The binder, a nanobody, covers a surface where strands, helices and loops meet on a nucleotidyltransferase domain-containing protein from the Terrabacteria group. Nonpolar side chains on this surface lie among both acidic and basic ones.

Target sequence: MNRDHLAAEPVLALLGMRRTLARRLTSALEEWGVQPCHASLFGSASRGDGGTDGDIDVFLVRPPGLDAEAPGWRSDVDALSAAVLRWTGNRAGIAEVSLGDVHRLKRERPPIVENLERDAITLVGIDVHRLFAAAEG

Starting nanobody sequence: DVQLVESGGGVVQPGGSLRLSCVASGYISSFLGIGWYRQAPGKEREKVAHIFLLGYLYYADSAKGRFTISRDESKNTVYLQMNSLRPEDTAAYYCRAERLGSSRDYWGQGTLVTVSS

Folding the sequences together gives this model.
Amino acid sequence: MNRDHLAAEPVLALLGMRRTLARRLTSALEEWGVQPCHASLFGSASRGDGGTDGDIDVFLVRPPGLDAEAPGWRSDVDALSAAVLRWTGNRAGIAEVSLGDVHRLKRERPPIVENLERDAITLVGIDVHRLFAAAEG
Amino acid sequence: DVQLVESGGGVVQPGGSLRLSCVASGYISSFLGIGWYRQAPGKEREKVAHIFLLGYLYYADSAKGRFTISRDESKNTVYLQMNSLRPEDTAAYYCRAERLGSSRDYWGQGTLVTVSS
């Protein structure tokens, strides 16, 4: 009896932590000088590479025309990574891409796309399911 | 510009093993994906195994359970461990990289794997 209840608690606690982290990330992202086209939080449970610290992943899409090395943008990304480390004790995996990279991901649909569609919590910008939706032709 | 150099190919009997290496001239963490394709004589090139952003993996059905892709970021190297090799694994194996922010693919020169008795 208590065993079934206790088994349910770890799942609920994990979901609560992800929601809290998503709220903190969203608040931080809203302070950025240049807003991404999309940012989402997703897990690394299905990465398959055997990494030890990858439960916290952020998918980040730069807006069109932004230089990836723009100092304000780099500073904001670095600060976000540092904030996650302070909040959780785990480094964040940040997958930063351009819109052109998104187009390639839509076409090729590697495993990261399926994981994003299944697991991601959209923080800012275009919702993850709309980001990868097939174009109507 | 990115250069990819493969090594580790050779001749092996069925059931044997080989480890392929691909050394990249740039940071492999800056790639959208990096991994292995192969082309057997008279056949089209096929994707075998790839590592994508944040370590997400792909394996072709023909490779699952027998091949393992891995990376060593300190050496800018991607490996393909190939076990339980079969004659149908005979092919030229090519390293391919997809760089972030570029539409360009980068390919190595290839390394030949021959599985024969």

Nothing here is measured in a laboratory: structures and outcomes alike are computed. Residues are numbered sequentially along each chain, not by an antibody scheme. Each variant is made from and compared with the current lead, initially the starting design.

## Variant 1: positions 100 and 101

In CDR3, Leu100 to Tyr is paired with Gly101 to Asp. Leu100 grazes target Glu96, Val97 and Asp101, and the Gly101 backbone hydrogen-bonds to target Asp101. Predicted affinity is diminished versus the current lead. The variant cannot be placed reliably, but repulsion between the new aspartate and target Asp101 is one possible cause.

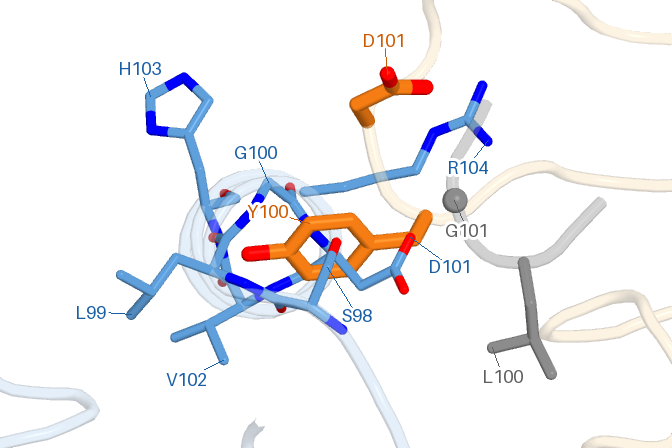
Leu100 to Tyr and Gly101 to Asp are overlaid on the earlier pose near target Asp101 and Arg104, with old side chains gray, new ones orange and target residues blue. Here and below, any dashes link polar atoms that lie close in one sampled model; the text goes by what most predictions agree on, which may be fewer bonds.

## Variant 2: positions 56 and 58

The replacements are Tyr56 to Phe and Tyr58 to Gln, in CDR2. Tyr56 lies against target Phe42, Ser46, Arg47, Ile112 and Asn115, and Tyr58 rests on target Pro111. Modelled binding moves downward, and the binding geometry is uncertain. Aromatic rings stack well on proline, so losing the ring at 58 may be costly, although the pair does not isolate that effect.

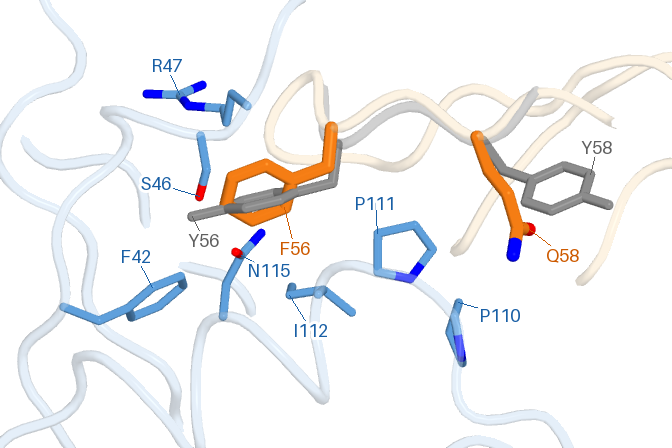
Tyr56 to Phe and Tyr58 to Gln are overlaid on the earlier pose beside target Phe42, Pro111 and Ile112.

## Variant 3: positions 54 and 56

Leu54 to Val accompanies Tyr56 to Asn. Leu54, also in CDR2, contacts target Phe42, Asp57, Gly93 and Ala95 on the strands, and its backbone hydrogen-bonds to target Arg47. Tyr56 shares the Phe42 contact. The pair is expected to weaken binding. No dependable arrangement emerges, but two smaller side chains would plausibly cover this largely nonpolar patch less well.

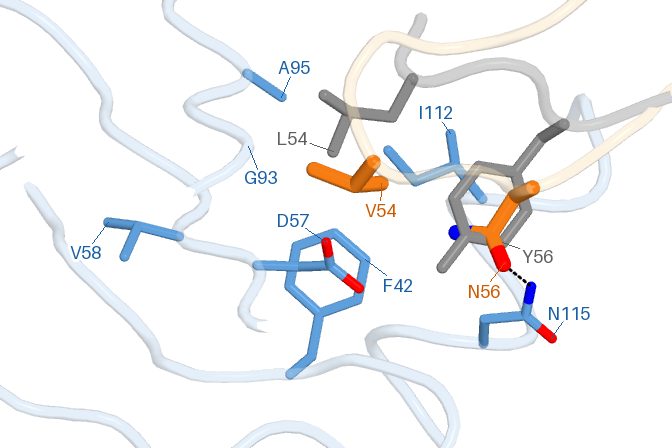
Leu54 to Val and Tyr56 to Asn are shown with target Phe42, Asp57, Ala95 and Ile112.

## Variant 4: positions 57, 98 and 100

This variant combines Leu57 to Lys, Glu98 to His and Leu100 to Tyr. Leu57 in CDR2 pairs backbone to backbone with target Arg47 and touches Gly48. Glu98 in CDR3 lies against target Arg104 near Glu108, while Leu100 makes only marginal contact. Computed affinity is diminished, and the starting design remains the lead. Without a trustworthy placement, the contacts cannot explain the loss.

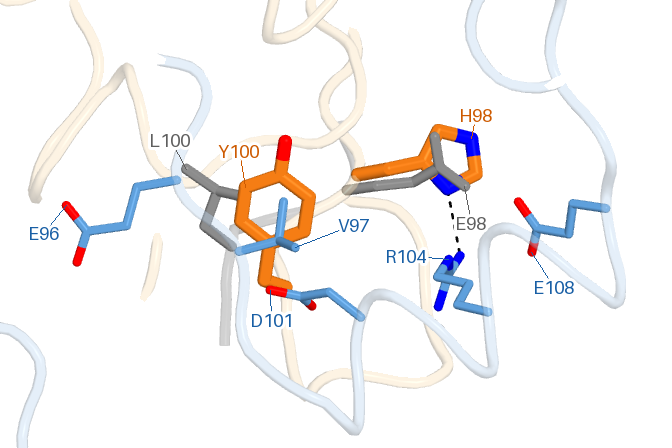
Leu100 to Tyr and Glu98 to His are shown with target Glu96, Asp101, Arg104 and Glu108.

## Variant 5: position 52

Phe52 to Trp alters a CDR2 ring that rests on target Pro110 and Pro111. Per the model, binding moves sharply upward, and this variant becomes the current lead. Trp52 keeps the contact with target Pro110 and exchanges Pro111 for Glu108. The gain belongs to this single replacement, probably because the larger indole spans more of the surface between the proline and the glutamate.

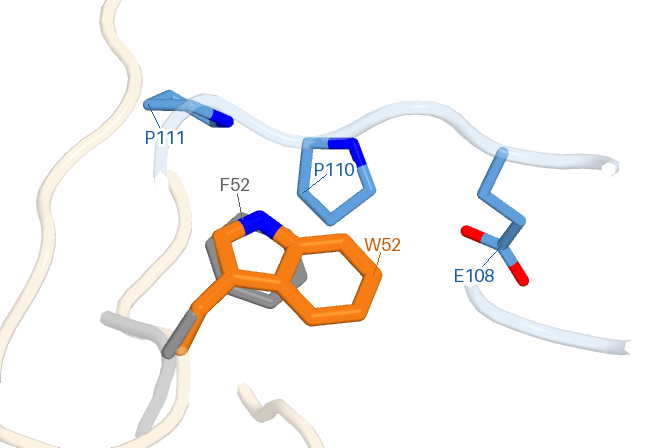
Phe52 to Trp is shown with target Glu108, Pro110 and Pro111.

## Variant 6: positions 54, 100 and 103

Leu54 to Phe comes with Leu100 to Tyr and Ser103 to Gln. Leu54 sits on the strand patch around target Phe42, whereas in CDR3 Leu100 skims the surface and Ser103 brushes target Arg104. The set is expected to weaken binding greatly, and the pose is unresolved. Phenylalanine may be too bulky at 54, but Tyr100 has now appeared in three unfavorable combinations and could also contribute.

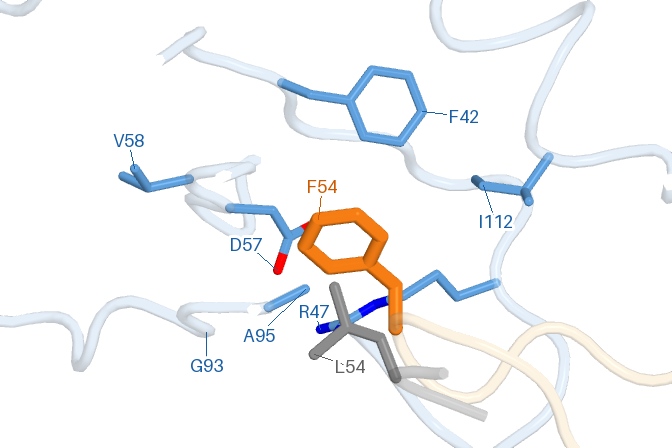
Leu54 to Phe is shown with target Phe42, Asp57, Gly93 and Ala95.

## Variant 7: positions 98, 102 and 104

CDR3 receives Glu98 to Leu, Ser102 to Thr and Arg104 to Lys. Glu98 contacts target Arg104 but lies close to the like-charged target Glu108. Binder Ser102 and Arg104 both graze target Arg104, and Ser102 also grazes target Asp101. Predicted affinity is improved, and all three replacements are carried forward.

Leu98 lies against target Arg104 and Glu108, the Thr102 backbone hydrogen-bonds to that arginine, and Lys104 remains peripheral. Relief of charge repulsion with continued packing at 98 is a reasonable explanation, though the individual contributions are not separated.

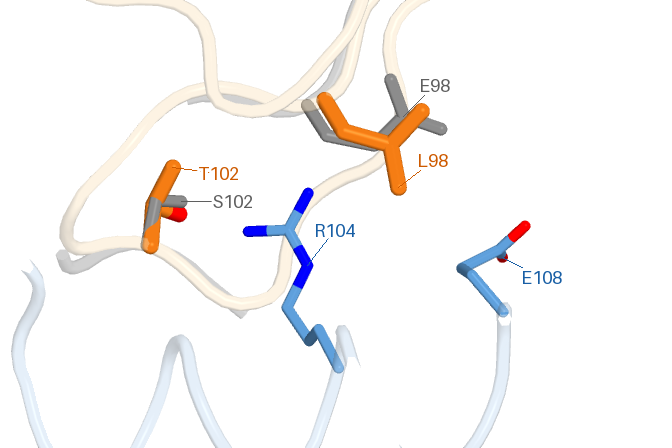
Glu98 to Leu and Ser102 to Thr are shown with target Arg104 and Glu108.

## Variant 8: positions 103 and 105

Ser103 to Asp and Asp105 to Glu alter two CDR3 residues that only brush target Arg104 in the current lead. Modelled binding moves neither up nor down appreciably, so the lead stands. Asp103 still makes marginal contact, and Glu105 has no persistent partner. An added negative charge near the arginine appears to offer little without a stable pairing.

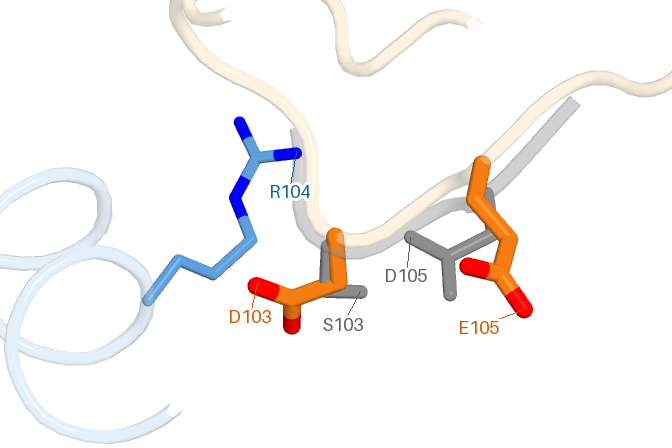
Ser103 to Asp and Asp105 to Glu are shown with target Arg104.

## Variant 9: positions 32, 56 and 99

The replacements are Leu32 to Met, Tyr56 to Phe and Arg99 to Ser, one in each CDR. Leu32 contacts target Arg104 and Leu105. Tyr56 contacts target Phe42, Ile112 and Asn115 and hydrogen-bonds to Asp57, while the Arg99 backbone bonds to target Arg104. The set is expected to leave binding about unchanged and is not kept.

Met32 adds target Asp101, which Ser99 merely grazes. Phe56 loses the hydrogen bond but keeps its packing and adds target Pro111. A backbone bond to target Arg104 shifts from Thr102 to Ser103, and binder Arg96 approaches that like-charged residue. The hydroxyl at 56 thus seems dispensable, pointing toward Gln58 as the liability in variant 2, although effects may cancel here.

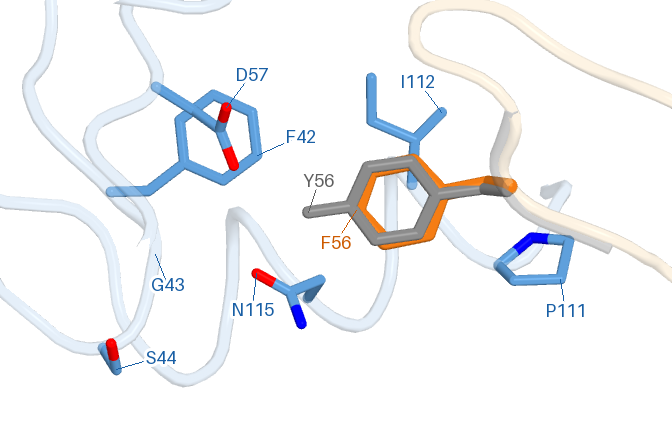
Tyr56 to Phe is shown with target Phe42, Asp57, Pro111, Ile112 and Asn115.

## Variant 10: positions 58 and 100

Tyr58 to Trp is paired with Leu100 to Lys. Tyr58 rests on target Pro111, and Leu100 lightly touches target Glu96, Val97 and Asp101. Computed affinity is improved, making this the current lead.

Trp58 stays on the proline, and Lys100 hydrogen-bonds to the backbone of target Glu96. Binder Leu53 gains target Val97 and Leu105, while Leu32 trades target Leu105 for Asp101. Either the broader ring or a positive charge in acidic surroundings could account for the gain, as could both.

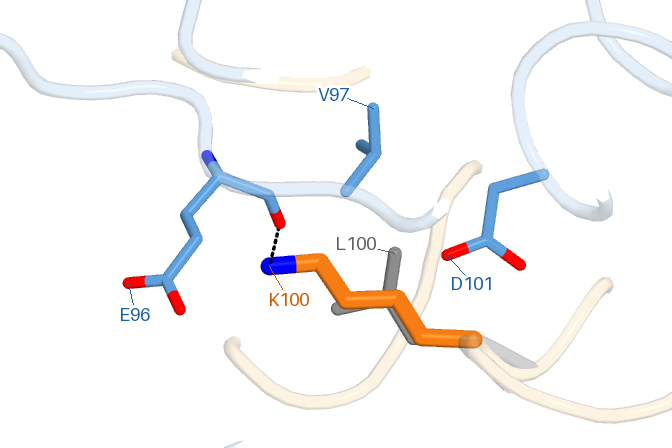
Leu100 to Lys is shown with target Glu96, Val97 and Asp101.

## Variant 11: position 54

Leu54 to Arg is made alone. The leucine contacts target Phe42, Asp57, Gly93, Ile94 and Ala95, with a backbone bond to Arg47. Per the model, binding moves steeply downward.

Arg54 sits differently, forming a salt bridge with target Glu96 and hydrogen bonds to the backbones of target Ala68 and Ile94, close to the like-charged target Arg74. Binder Leu53 loses target Val97. The new polar contacts apparently cannot compensate for leaving the patch around Phe42.

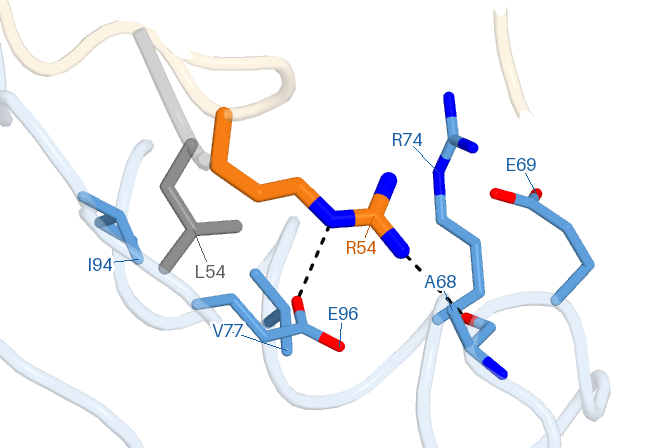
Leu54 to Arg is shown near target Ala68, Arg74, Ile94 and Glu96, with the old binder overlaid on the new pose.

## Variant 12: positions 54, 56 and 98

This variant combines Leu54 to Tyr, Tyr56 to Glu and Leu98 to Asp. Leu54 and Tyr56 cover target Phe42 and its neighbors, and Leu98 lies against target Arg104 and Glu108. The expectation is much weaker binding. No reliable pose is obtained, but the set plausibly disrupts CDR2 packing while returning a negative charge to the vicinity of target Glu108.

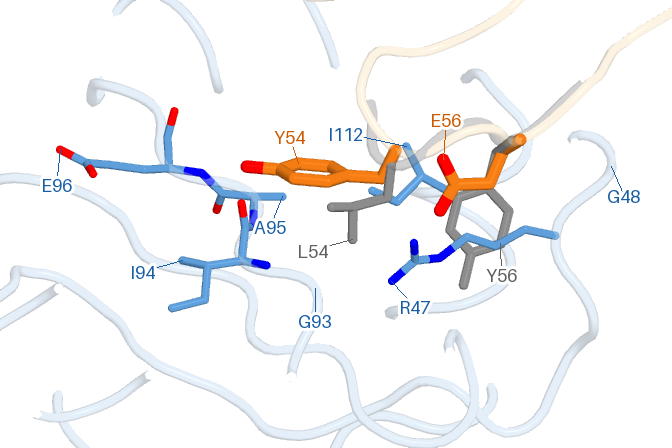
Leu54 to Tyr and Tyr56 to Glu are overlaid on the earlier pose near target Arg47, Gly93, Ala95 and Ile112.

## Variant 13: position 32

Leu32 to Ile changes the branching of a CDR1 side chain that contacts target Asp101 and Arg104. Predicted affinity is retained, and the lead keeps leucine. Ile32 holds both contacts and adds target Leu105. Together with Met32 in variant 9, this suggests tolerance for similarly sized nonpolar residues.

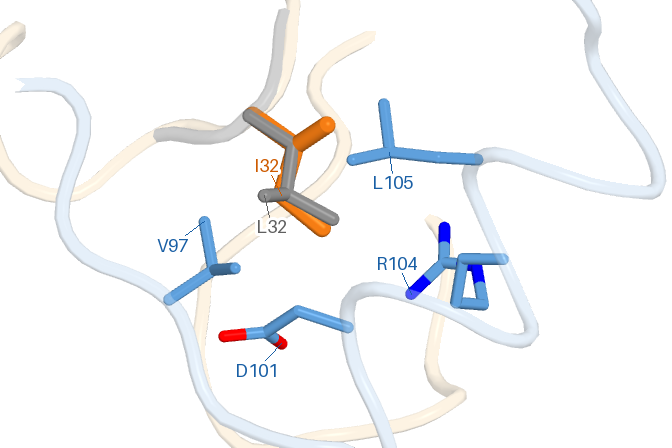
Leu32 to Ile is shown with target Asp101, Arg104 and Leu105.

## Variant 14: positions 52, 100 and 103

Trp52 to Glu comes with Lys100 to Leu and Ser103 to Gly. Trp52 covers target Glu108 and Pro110, Lys100 bonds to the target Glu96 backbone, and Ser103 grazes target Arg104. Modelled binding moves far downward, leaving the geometry uncertain. Given variant 5, exchanging the indole for an acid beside target Glu108 is a likely cause, though the other replacements may add to it.

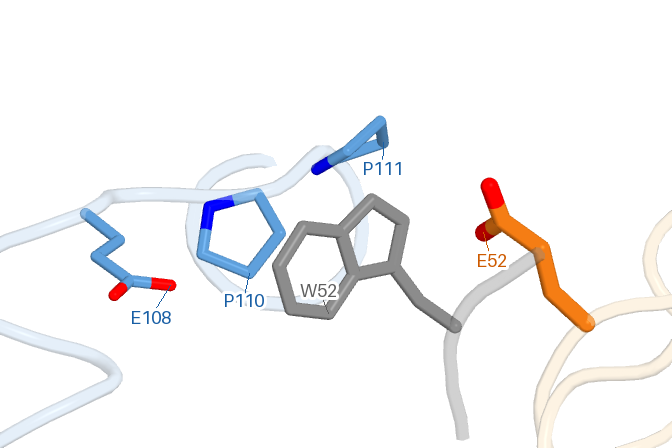
Trp52 to Glu is shown with target Glu108, Pro110 and Pro111.

## Variant 15: positions 54, 55 and 57

CDR2 receives Leu54 to Val, Gly55 to Pro and Leu57 to Asp. Leu54 occupies the strand patch, Gly55 skims target Arg47 and Asp49, and Leu57 skims target Asp49 and Pro111. The set is expected to weaken binding severely.

Binder Val54 and Asp57 make no lasting contact, and Pro55 just reaches target Asp57. Leu53 loses target Val97 and Leu105, although Leu32 picks up the latter. A shorter side chain at 54 and a rigid proline in place of flexible glycine may together unseat the loop.

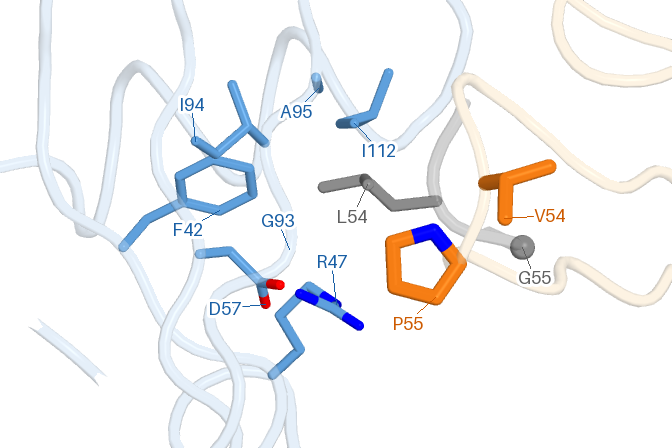
Leu54 to Val and Gly55 to Pro are shown with target Phe42, Arg47, Asp57 and Ala95.

## Variant 16: positions 57, 98 and 103

The replacements are Leu57 to Pro, Leu98 to Met and Ser103 to Thr. Leu98 contacts target Arg104 and Glu108, while the other two touch the target only lightly. Computed affinity is diminished versus the current lead. Contacts change little, with Leu32 gaining target Leu105, and do not explain the loss. Proline may constrain the CDR2 backbone unfavorably.

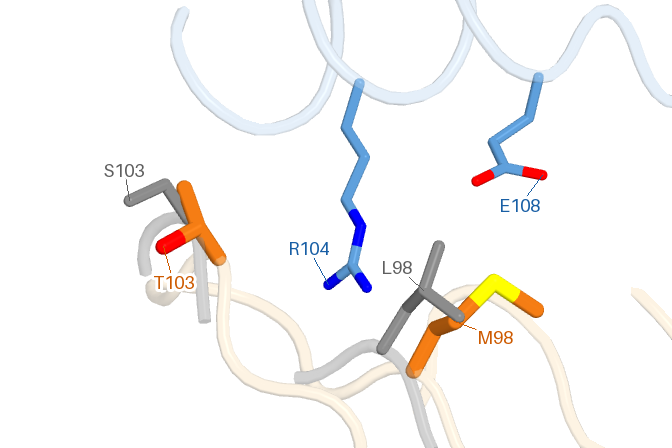
Leu98 to Met and Ser103 to Thr are shown with target Arg104 and Glu108.

## Final design and target preferences

The best design overall is variant 10, which has a confidently modelled interface and far stronger predicted binding than the start. It carries Phe52 to Trp, Tyr58 to Trp, Glu98 to Leu, Leu100 to Lys, Ser102 to Thr and Arg104 to Lys.

Final sequence: DVQLVESGGGVVQPGGSLRLSCVASGYISSFLGIGWYRQAPGKEREKVAHIWLLGYLWYADSAKGRFTISRDESKNTVYLQMNSLRPEDTAAYYCRALRKGTSKDYWGQGTLVTVSS

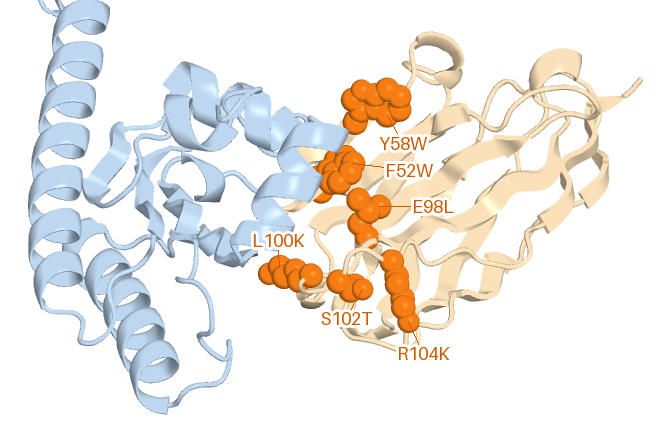
The whole final complex is shown with the target pale blue, the binder pale orange and side chains that differ from the start as orange spheres.

The predictions favor a nonpolar, aromatic CDR2. The clearest evidence, from single replacements, supports tryptophan at 52 against target Glu108 and Pro110, and leucine at 54 on the strand patch around target Phe42. Leu53 extends that packing. Combined replacements suggest keeping an aromatic ring at 56, beside target Phe42 and Ile112, and another at 58 on target Pro111.

Along the charged helix bearing target Asp101, Arg104 and Glu108, the favored design places medium-sized nonpolar residues at 32 and 98. Lys100 reaches the target Glu96 backbone, and the backbones of Gly101, Thr102 and Lys104 hydrogen-bond to the helix. Binder Lys47, in the framework, and Arg96 form salt bridges with target Glu108, as binder Asp105 does with target Arg104. None of these polar contacts is tested alone.

The predictions disfavor every variant that replaces Leu54. They also disfavor combinations containing acids at 52, 56, 57, 98 or 101, proline at 55 or 57, or tyrosine at 100, although individual blame is uncertain. Extra negative charge at the peripheral position 103 brings no computed benefit in the one pairing tried.